Side-chain swaps in a nanobody designed against a PTS EIIB domain

The target is a PTS EIIB type-3 domain-containing protein from Entomoplasmatales: MKEIKGLILCSGGYSSSIISNRLNELGEEYNLKFEEGGYGNDNISALGDKYDLILFAPHLSMYFDEYEDVLLEKNVPLIQIESREYVSSNVEILFNRILEVLSL

The starting binder is a 120-residue nanobody: QVQLQESGGGLVQPGGSLRLSCAASGSISSINAMGWYRQTPGNQRELVATISSFGAIKYADSLKGRFTISRENAENTVYLQMNSLKPEDTAIYYCKYGRYVRGGSSEDYWGQGTQVTVSS

Here is the predicted structure of the unmutated complex.
């Protein structure tokens, strides 16, 4: 299978490393890899060129529509992570949504 | 809009083979899945097989490896090779194309259906 690159955008750093590690474990079967990034560090269009999927941490919801408009033109899905999914015990709920979006 | 052109159905004897094809055209997304569903009268459409643009394949648990799905990404065409056909495989076979849309939803397009009849 082709390698699939995902990006988790969070505010102010890498506090989500537990979630990204768990998603990377679940994604091994699909050759699906996740990186973490800070919101605002890169141009939206450049992110769409580099990644196949982008996820917003729960606190970034106010920027969702702007990013989605740009990313849809590049055919890159944007997923808003829900607060209940942003914990280790519920990450499989998020992962199943990711699989559905990517048609995996 | 996406248009689906199906071909390859027909009448075949038990034990025979058919190859279905489906070509998608129009507003094609790079992230998508294509596949085949089948339907008998009075029943819901059931999954036969899907293949994603990333190459991930799923088959219905009940099909026991008689069917093979494949895909030509350059032409957005999916194929279903059906071997060792049985009367129980008689159905209308529908091509499906699915893509991501705004808000994380999938938008699905369906072909017109092609009849497969397995009868002596």
């Amino acid at each position: 299978m082709k390698e699939i690159k995902g990006l988790i955008l969070c505010s102010g750093g890498y506090s989500s490393s537990i979630i990204s590690n768990r998603l990377n474990e679940l994604g091994e079967e699909y050759n699906l890899k996740f990186e973490e990034g800070g919101y605002g560090n890169d141009n939206i269009s450049a992110l769409g060129d580099k990644y196949d999927l982008i996820l917003f941490a729960p606190h970034l919801s106010m920027y969702f529509d702007e990013y989605e408009d740009v990313l849809l033109e590049k055919n890159v899905p944007l997923i808003q992570i829900e607060s209940r999914e942003y914990v280790s015990s519920n990450v499989e709920i998020l992962f199943n949504r990711i699989l559905e979006v990517l048609s995996l | 809009q996406v248009q689906l052109q199906e071909s390859g159905g027909g009448l075949v004897q038990p034990g025979g083979s058919l190859r279905l094809s489906c070509a998608a055209s129009g507003s094609i997304s790079s992230i998508n899945a294509m596949g085949w569903y089948r339907q008998t009268p009075g029943n819901q459409r059931e999954l036969v097989a899907t293949i994603s643009s990333f190459g991930a394949i799923k088959y219905a648990d009940s099909l026991k490896g008689r069917f093979t799905i494949s895909r030509e990404n350059a032409e957005n065409t999916v194929y279903l090779q059906m071997n060792s056909l049985k009367p129980e495989d008689t159905a209308i076979y529908y091509c499906k194309y699915g893509r991501y849309v705004r808000g994380g939803s999938s938008e699905d397009y369906w072909g017109q259906g092609t009849q497969v009849t397995v009868s002596s």

The site on the target spans a helix bearing Glu68, Asp69 and Leu72, the stretch from Asn75 to Leu78, the C-terminal residues Glu100 to Leu104, and nearby Lys2, Ile4 and Asp52. All structures and binding effects described here are computed, not measured. Numbering is sequential along each chain and follows no antibody scheme. Swaps are always in the binder, and each variant is compared with the template, the best design up to that point.

Ser52 to Gly with Phe54 to Tyr, both in CDR2, is predicted to weaken binding. In the template, binder Ser52 rests on target Ser103, and binder Phe54 lies among target Ile4, Asp52, Leu102 and Leu104. The variant has no reliable pose, but glycine may loosen the loop, and an added hydroxyl may suit this largely nonpolar patch poorly.

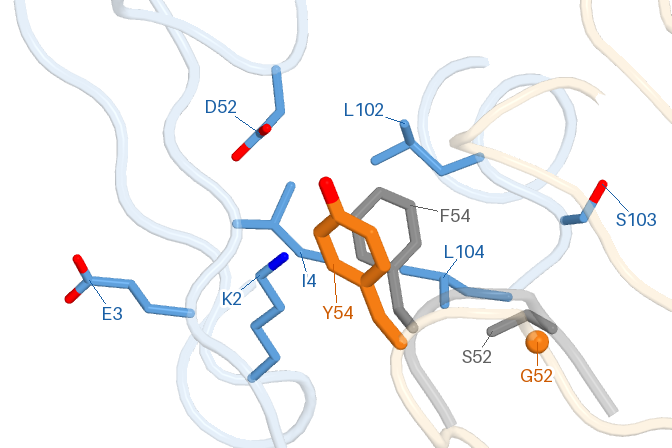
Phe54 to Tyr and Ser52 to Gly near target Ile4, Leu102 and Ser103, with old side chains gray, new ones orange and target residues blue. In every panel, a dashed line is a polar contact in that particular model; the text follows the consensus of the predictions, so the two can differ.

Ser52 to Asp with Gly103 to Ile is also predicted to bind worse, and its placement is uncertain. Binder Gly103, in CDR3, hydrogen-bonds through its backbone to target Glu68, an approach that a branched side chain could obstruct. The aspartate may separately be unwelcome on an already acidic surface.

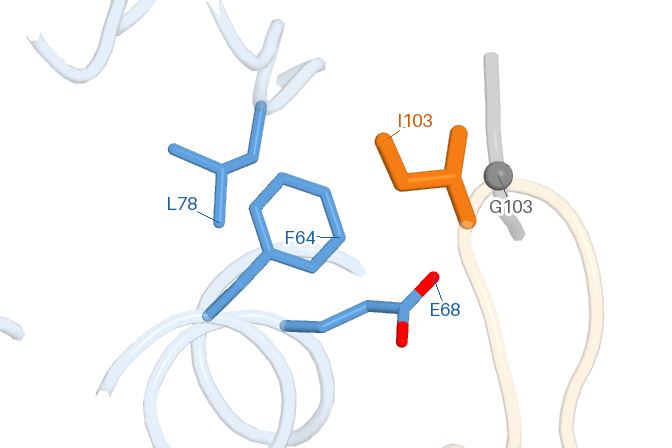
Gly103 to Ile beside target Phe64, Glu68 and Leu78.

Computed binding goes down with Tyr100 to Leu and Gly104 to Ile. The binder's tyrosine lies against target Pro77 and Val101, while its glycine only grazes Val101. No dependable pose emerges, so the loss of a flat ring and crowding of the loop are both possible causes.

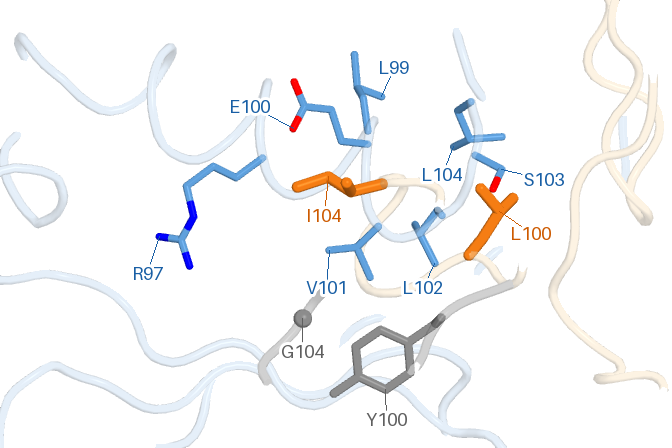
Tyr100 to Leu and Gly104 to Ile, overlaid on the template's pose near target Glu100, Val101 and Leu102.

Gly98 to Gln with Arg102 to Ser is predicted to be damaging. Binder Gly98 has no lasting contact, whereas Arg102 forms salt bridges with target Glu68 and Asp69 and leans on Leu72. Serine has neither the charge nor the reach for this, a plausible reason why the variant cannot be placed confidently.

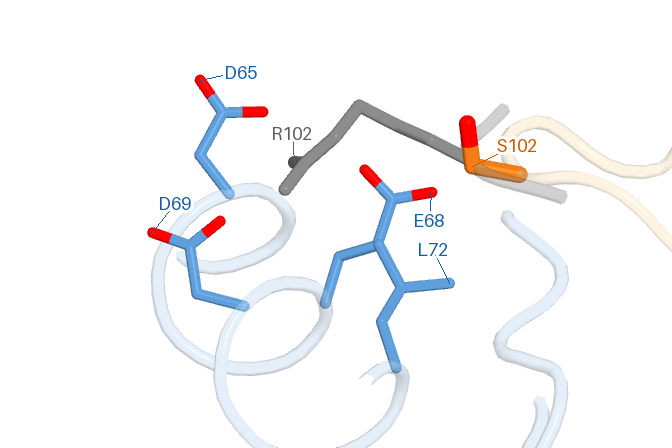
Arg102 to Ser facing target Asp65, Glu68, Asp69 and Leu72.

Pairing Tyr100 to Phe with Arg102 to Ser is predicted to weaken binding, again without a trustworthy pose. Phenylalanine retains a ring to offer target Pro77 and Val101, but the arginine's charge is gone too, so the value of the tyrosine hydroxyl cannot be judged.

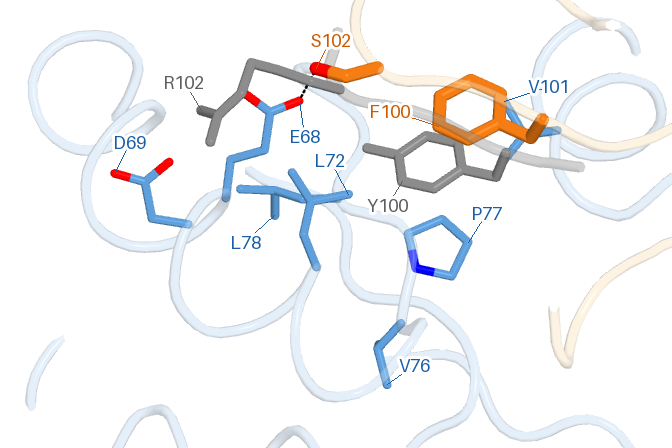
Tyr100 to Phe and Arg102 to Ser with target Glu68, Asp69, Leu72, Pro77 and Val101.

With Phe54 to Leu and Gly104 to Ala, computed binding falls and the pose is unresolved. Leucine is still hydrophobic but may cover target Ile4, Leu102 and Leu104 less fully than a ring. Even alanine's methyl group could also restrict the shape of CDR3.

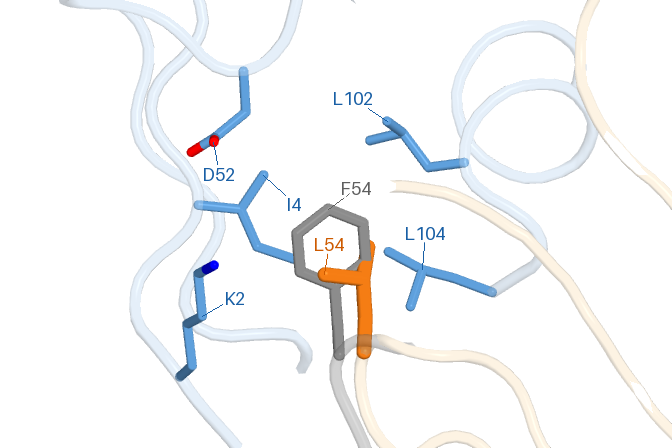
Phe54 to Leu among target Ile4, Asp52, Leu102 and Leu104.

Ile31 to Thr with Arg102 to Lys is predicted to bind worse. Binder Ile31, in CDR1, sits on target Pro77 and Leu102, and threonine offers them less nonpolar surface. Lysine keeps the positive charge but lacks arginine's broad guanidinium group for spanning neighboring carboxylates. With no firm pose, either swap could be responsible.

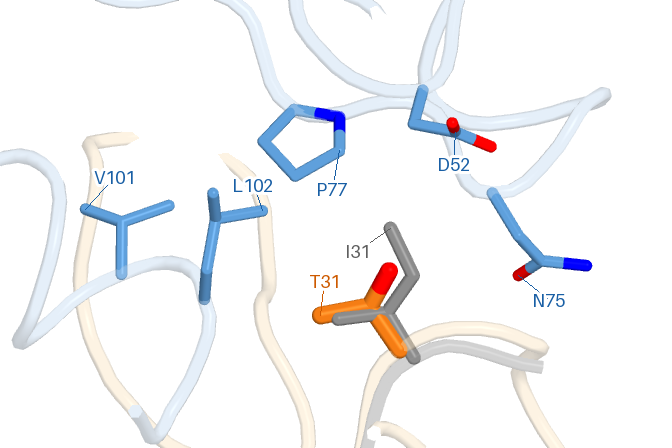
Ile31 to Thr near target Asn75, Pro77 and Leu102.

Ala56 to Ile with Gly98 to Lys is predicted to strengthen binding. Where the binder's alanine only brushed target Met1 and Leu104, isoleucine packs against them. The lysine gives a previously unengaged position a salt bridge to target Glu100 and contact with target Ser103, and binder Ser106 gains a hydrogen bond to the same glutamate. Added nonpolar contact and charge pairing may both contribute. This variant becomes the template.

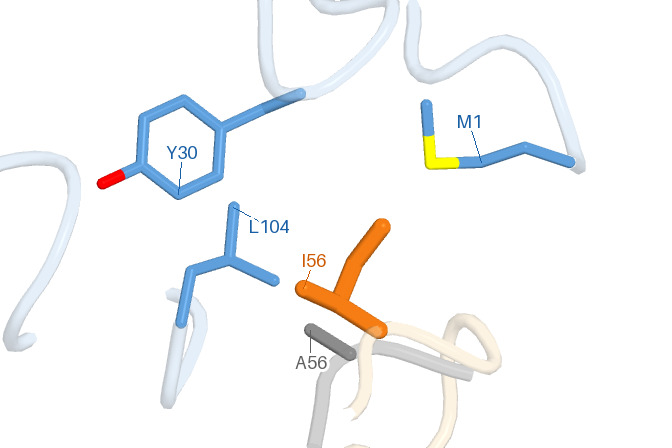
Ala56 to Ile beside target Met1, Tyr30 and Leu104.

Ile31 to Val with Arg102 to Thr is predicted to bind much worse, with no credible pose. Valine shortens the side chain facing target Pro77, and threonine cannot form salt bridges with target Glu68 and Asp69. The lost charge is the larger chemical change, though its effect is not isolated.

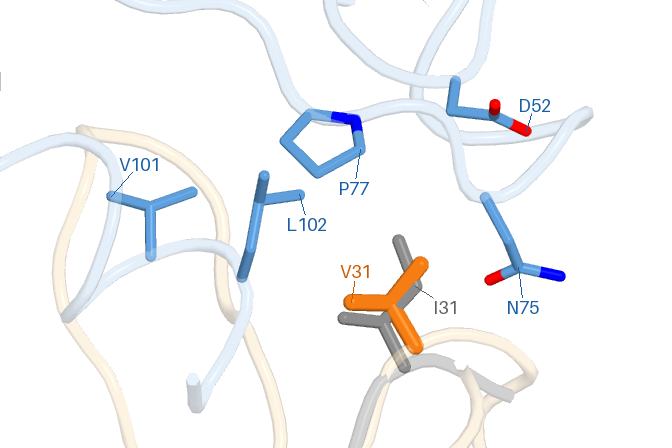
Ile31 to Val near target Asn75, Pro77 and Leu102.

Computed binding drops sharply with Lys98 to Glu and Arg102 to Ser. Both original side chains pair with target acids, and the new glutamate would face a like charge in target Glu100. The variant's position is uncertain, but the loss of charge complementarity is a reasonable explanation.

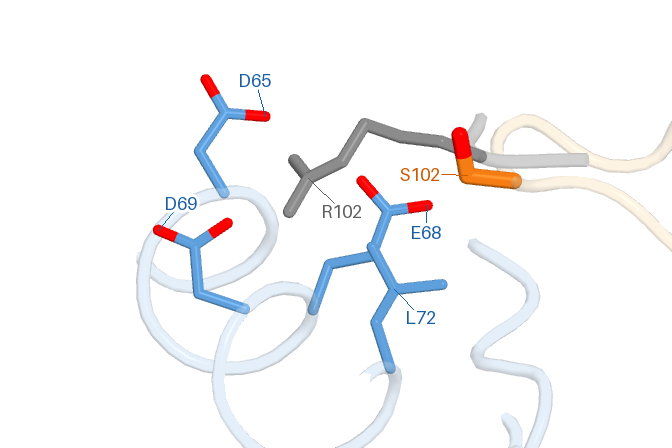
Arg102 to Ser opposite target Asp65, Glu68, Asp69 and Leu72.

Gly103 to Pro with Gly104 to Leu is predicted to be highly damaging. Proline has no backbone NH to donate to target Glu68, and leucine adds bulk where glycine just skims target Glu68, Leu78 and Val101. No convincing pose is found, perhaps because this turn needs small, flexible residues.

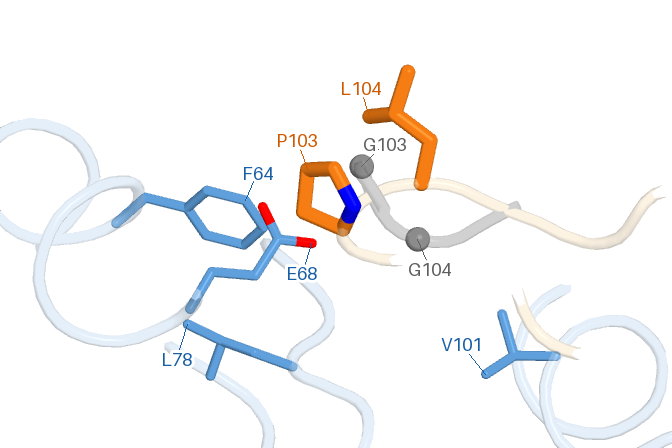
Gly103 to Pro and Gly104 to Leu, superimposed on the template's pose by target Phe64, Glu68, Leu78 and Val101.

Ser52 to Asn with Ser53 to Tyr is predicted to be advantageous. Binder Ser52 had only faint contact with target Ser103 and Leu104, whereas asparagine hydrogen-bonds to the backbone of target Leu102. The tyrosine lightly touches target Asp52, Asn75, Pro77 and Leu102 from a position that had no steady partner. CDR1 contacts shift too: binder Ser30 regains a starting hydrogen bond to target Asn75, and Ile31 trades target Leu102 for Asn75 and Val76. Binder Phe54 loses target Leu104, and binder Ser106 loses its hydrogen bond. The benefit may come from this overall reseating, and both swaps enter the template.

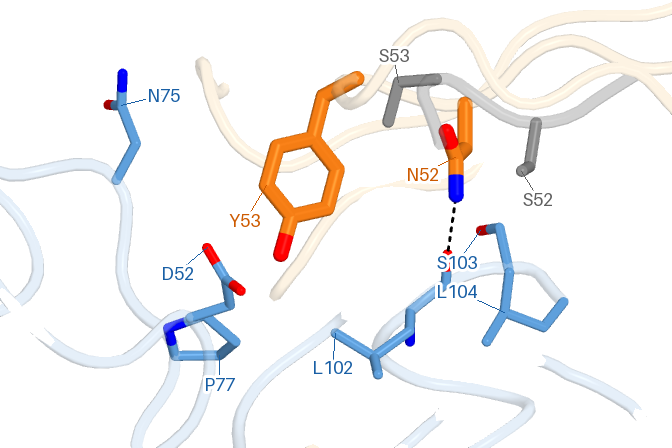
Ser52 to Asn and Ser53 to Tyr with target Asp52, Asn75, Pro77 and Leu102.

Ile31 to Phe with Tyr100 to Asn is predicted to weaken binding. Phenylalanine keeps contact with target Asn75 and Pro77 but not Val76. In the template, binder Tyr100 packs against target Glu68, Leu72, Pro77 and Val101 and hydrogen-bonds to Glu68 and the Leu78 backbone. Asparagine merely grazes Pro77 and Val101. That loss probably outweighs the new hydrogen bonds from binder Lys98 to target Ser103 and the Glu100 backbone.

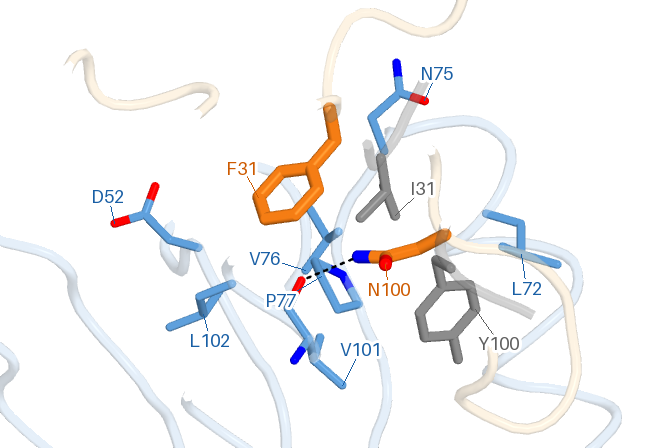
Tyr100 to Asn and Ile31 to Phe near target Leu72, Asn75, Pro77 and Val101.

For Asn52 to His with Ser106 to Ala, computed binding goes down steeply and the pose is in doubt. Histidine's ring may not reproduce the asparagine's hydrogen bond to the backbone of target Leu102. Binder Ser106 has only marginal contact with target Glu100, making it the less obvious suspect.

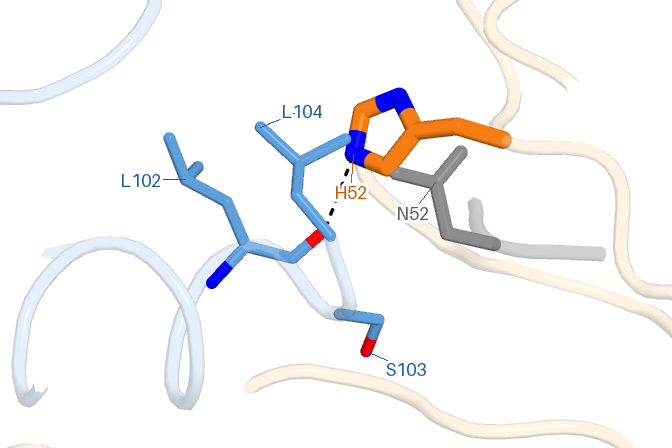
Asn52 to His beside target Leu102, Ser103 and Leu104.

Lys98 to Trp with Arg102 to Ser is predicted to bind far worse. Tryptophan settles against target Val101, and serine hydrogen-bonds to target Glu68, but the salt bridges to target Glu100, Glu68 and Asp69 disappear, along with the arginine's contact with Leu72. Neutral contacts seem to be poor substitutes for charge pairing here.

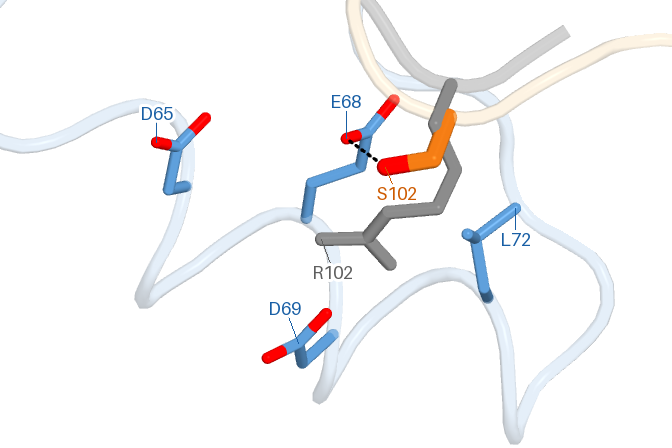
Arg102 to Ser with target Asp65, Glu68, Asp69 and Leu72.

Ile31 to Phe with Ser106 to Thr is predicted to bind better. The ring again lies on target Asn75 and Pro77, giving up Val76. Threonine, with its extra methyl group, packs on target Val101, where serine only skirted target Glu100. Binder Tyr53 gains packing against target Asn75, although binder Tyr100 no longer packs on Glu68 and binder Asp108 comes close to the like-charged target Glu100. Neither swap can be credited alone, but the result suggests that losing Tyr100 was the problem in the earlier Phe31 variant. Both swaps are kept.

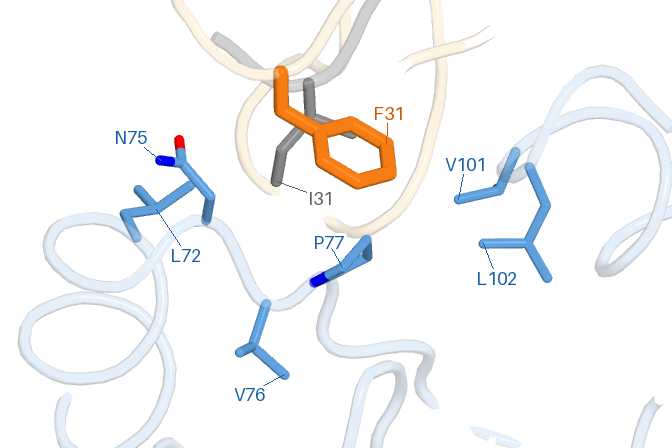
Ile31 to Phe near target Asn75, Val76 and Pro77.

This variant is the best overall, combining binder Phe31, Asn52, Tyr53, Ile56, Lys98 and Thr106. It is predicted to bind far better than the starting design, with moderate confidence in its interface: QVQLQESGGGLVQPGGSLRLSCAASGSISSFNAMGWYRQTPGNQRELVATINYFGIIKYADSLKGRFTISRENAENTVYLQMNSLKPEDTAIYYCKYKRYVRGGSTEDYWGQGTQVTVSS

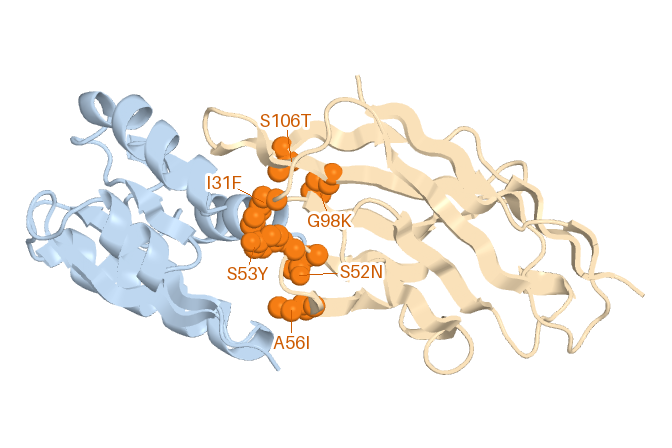
The final complex, with the target pale blue, the binder pale orange and side chains that differ from the start as orange spheres.

Because every variant carries two swaps, the preferences of single positions remain inferences. The predictions favor positive charge facing the target's acids, with binder Arg102 against Glu68 and Asp69 and binder Lys98 against target Glu100. They favor tyrosine at binder position 100, its ring on target Leu72, Pro77 and Val101 and its hydrogen bonds reaching Glu68 and the Leu78 backbone. The target's nonpolar patch around Ile4, Leu102 and Leu104 suits binder Phe54 and Ile56, while Asn75 and Pro77 suit a large hydrophobic residue at binder position 31, with Tyr53 alongside. Binder Asn52 and Lys58 supply hydrogen bonds to the target's C-terminal backbone, and Thr106 adds contact with target Val101. The predictions argue against replacing the binder's Arg102, introducing acids at its positions 52 or 98, shrinking the side chains at 31, 54 or 100, and adding bulk to its glycines at 103 and 104.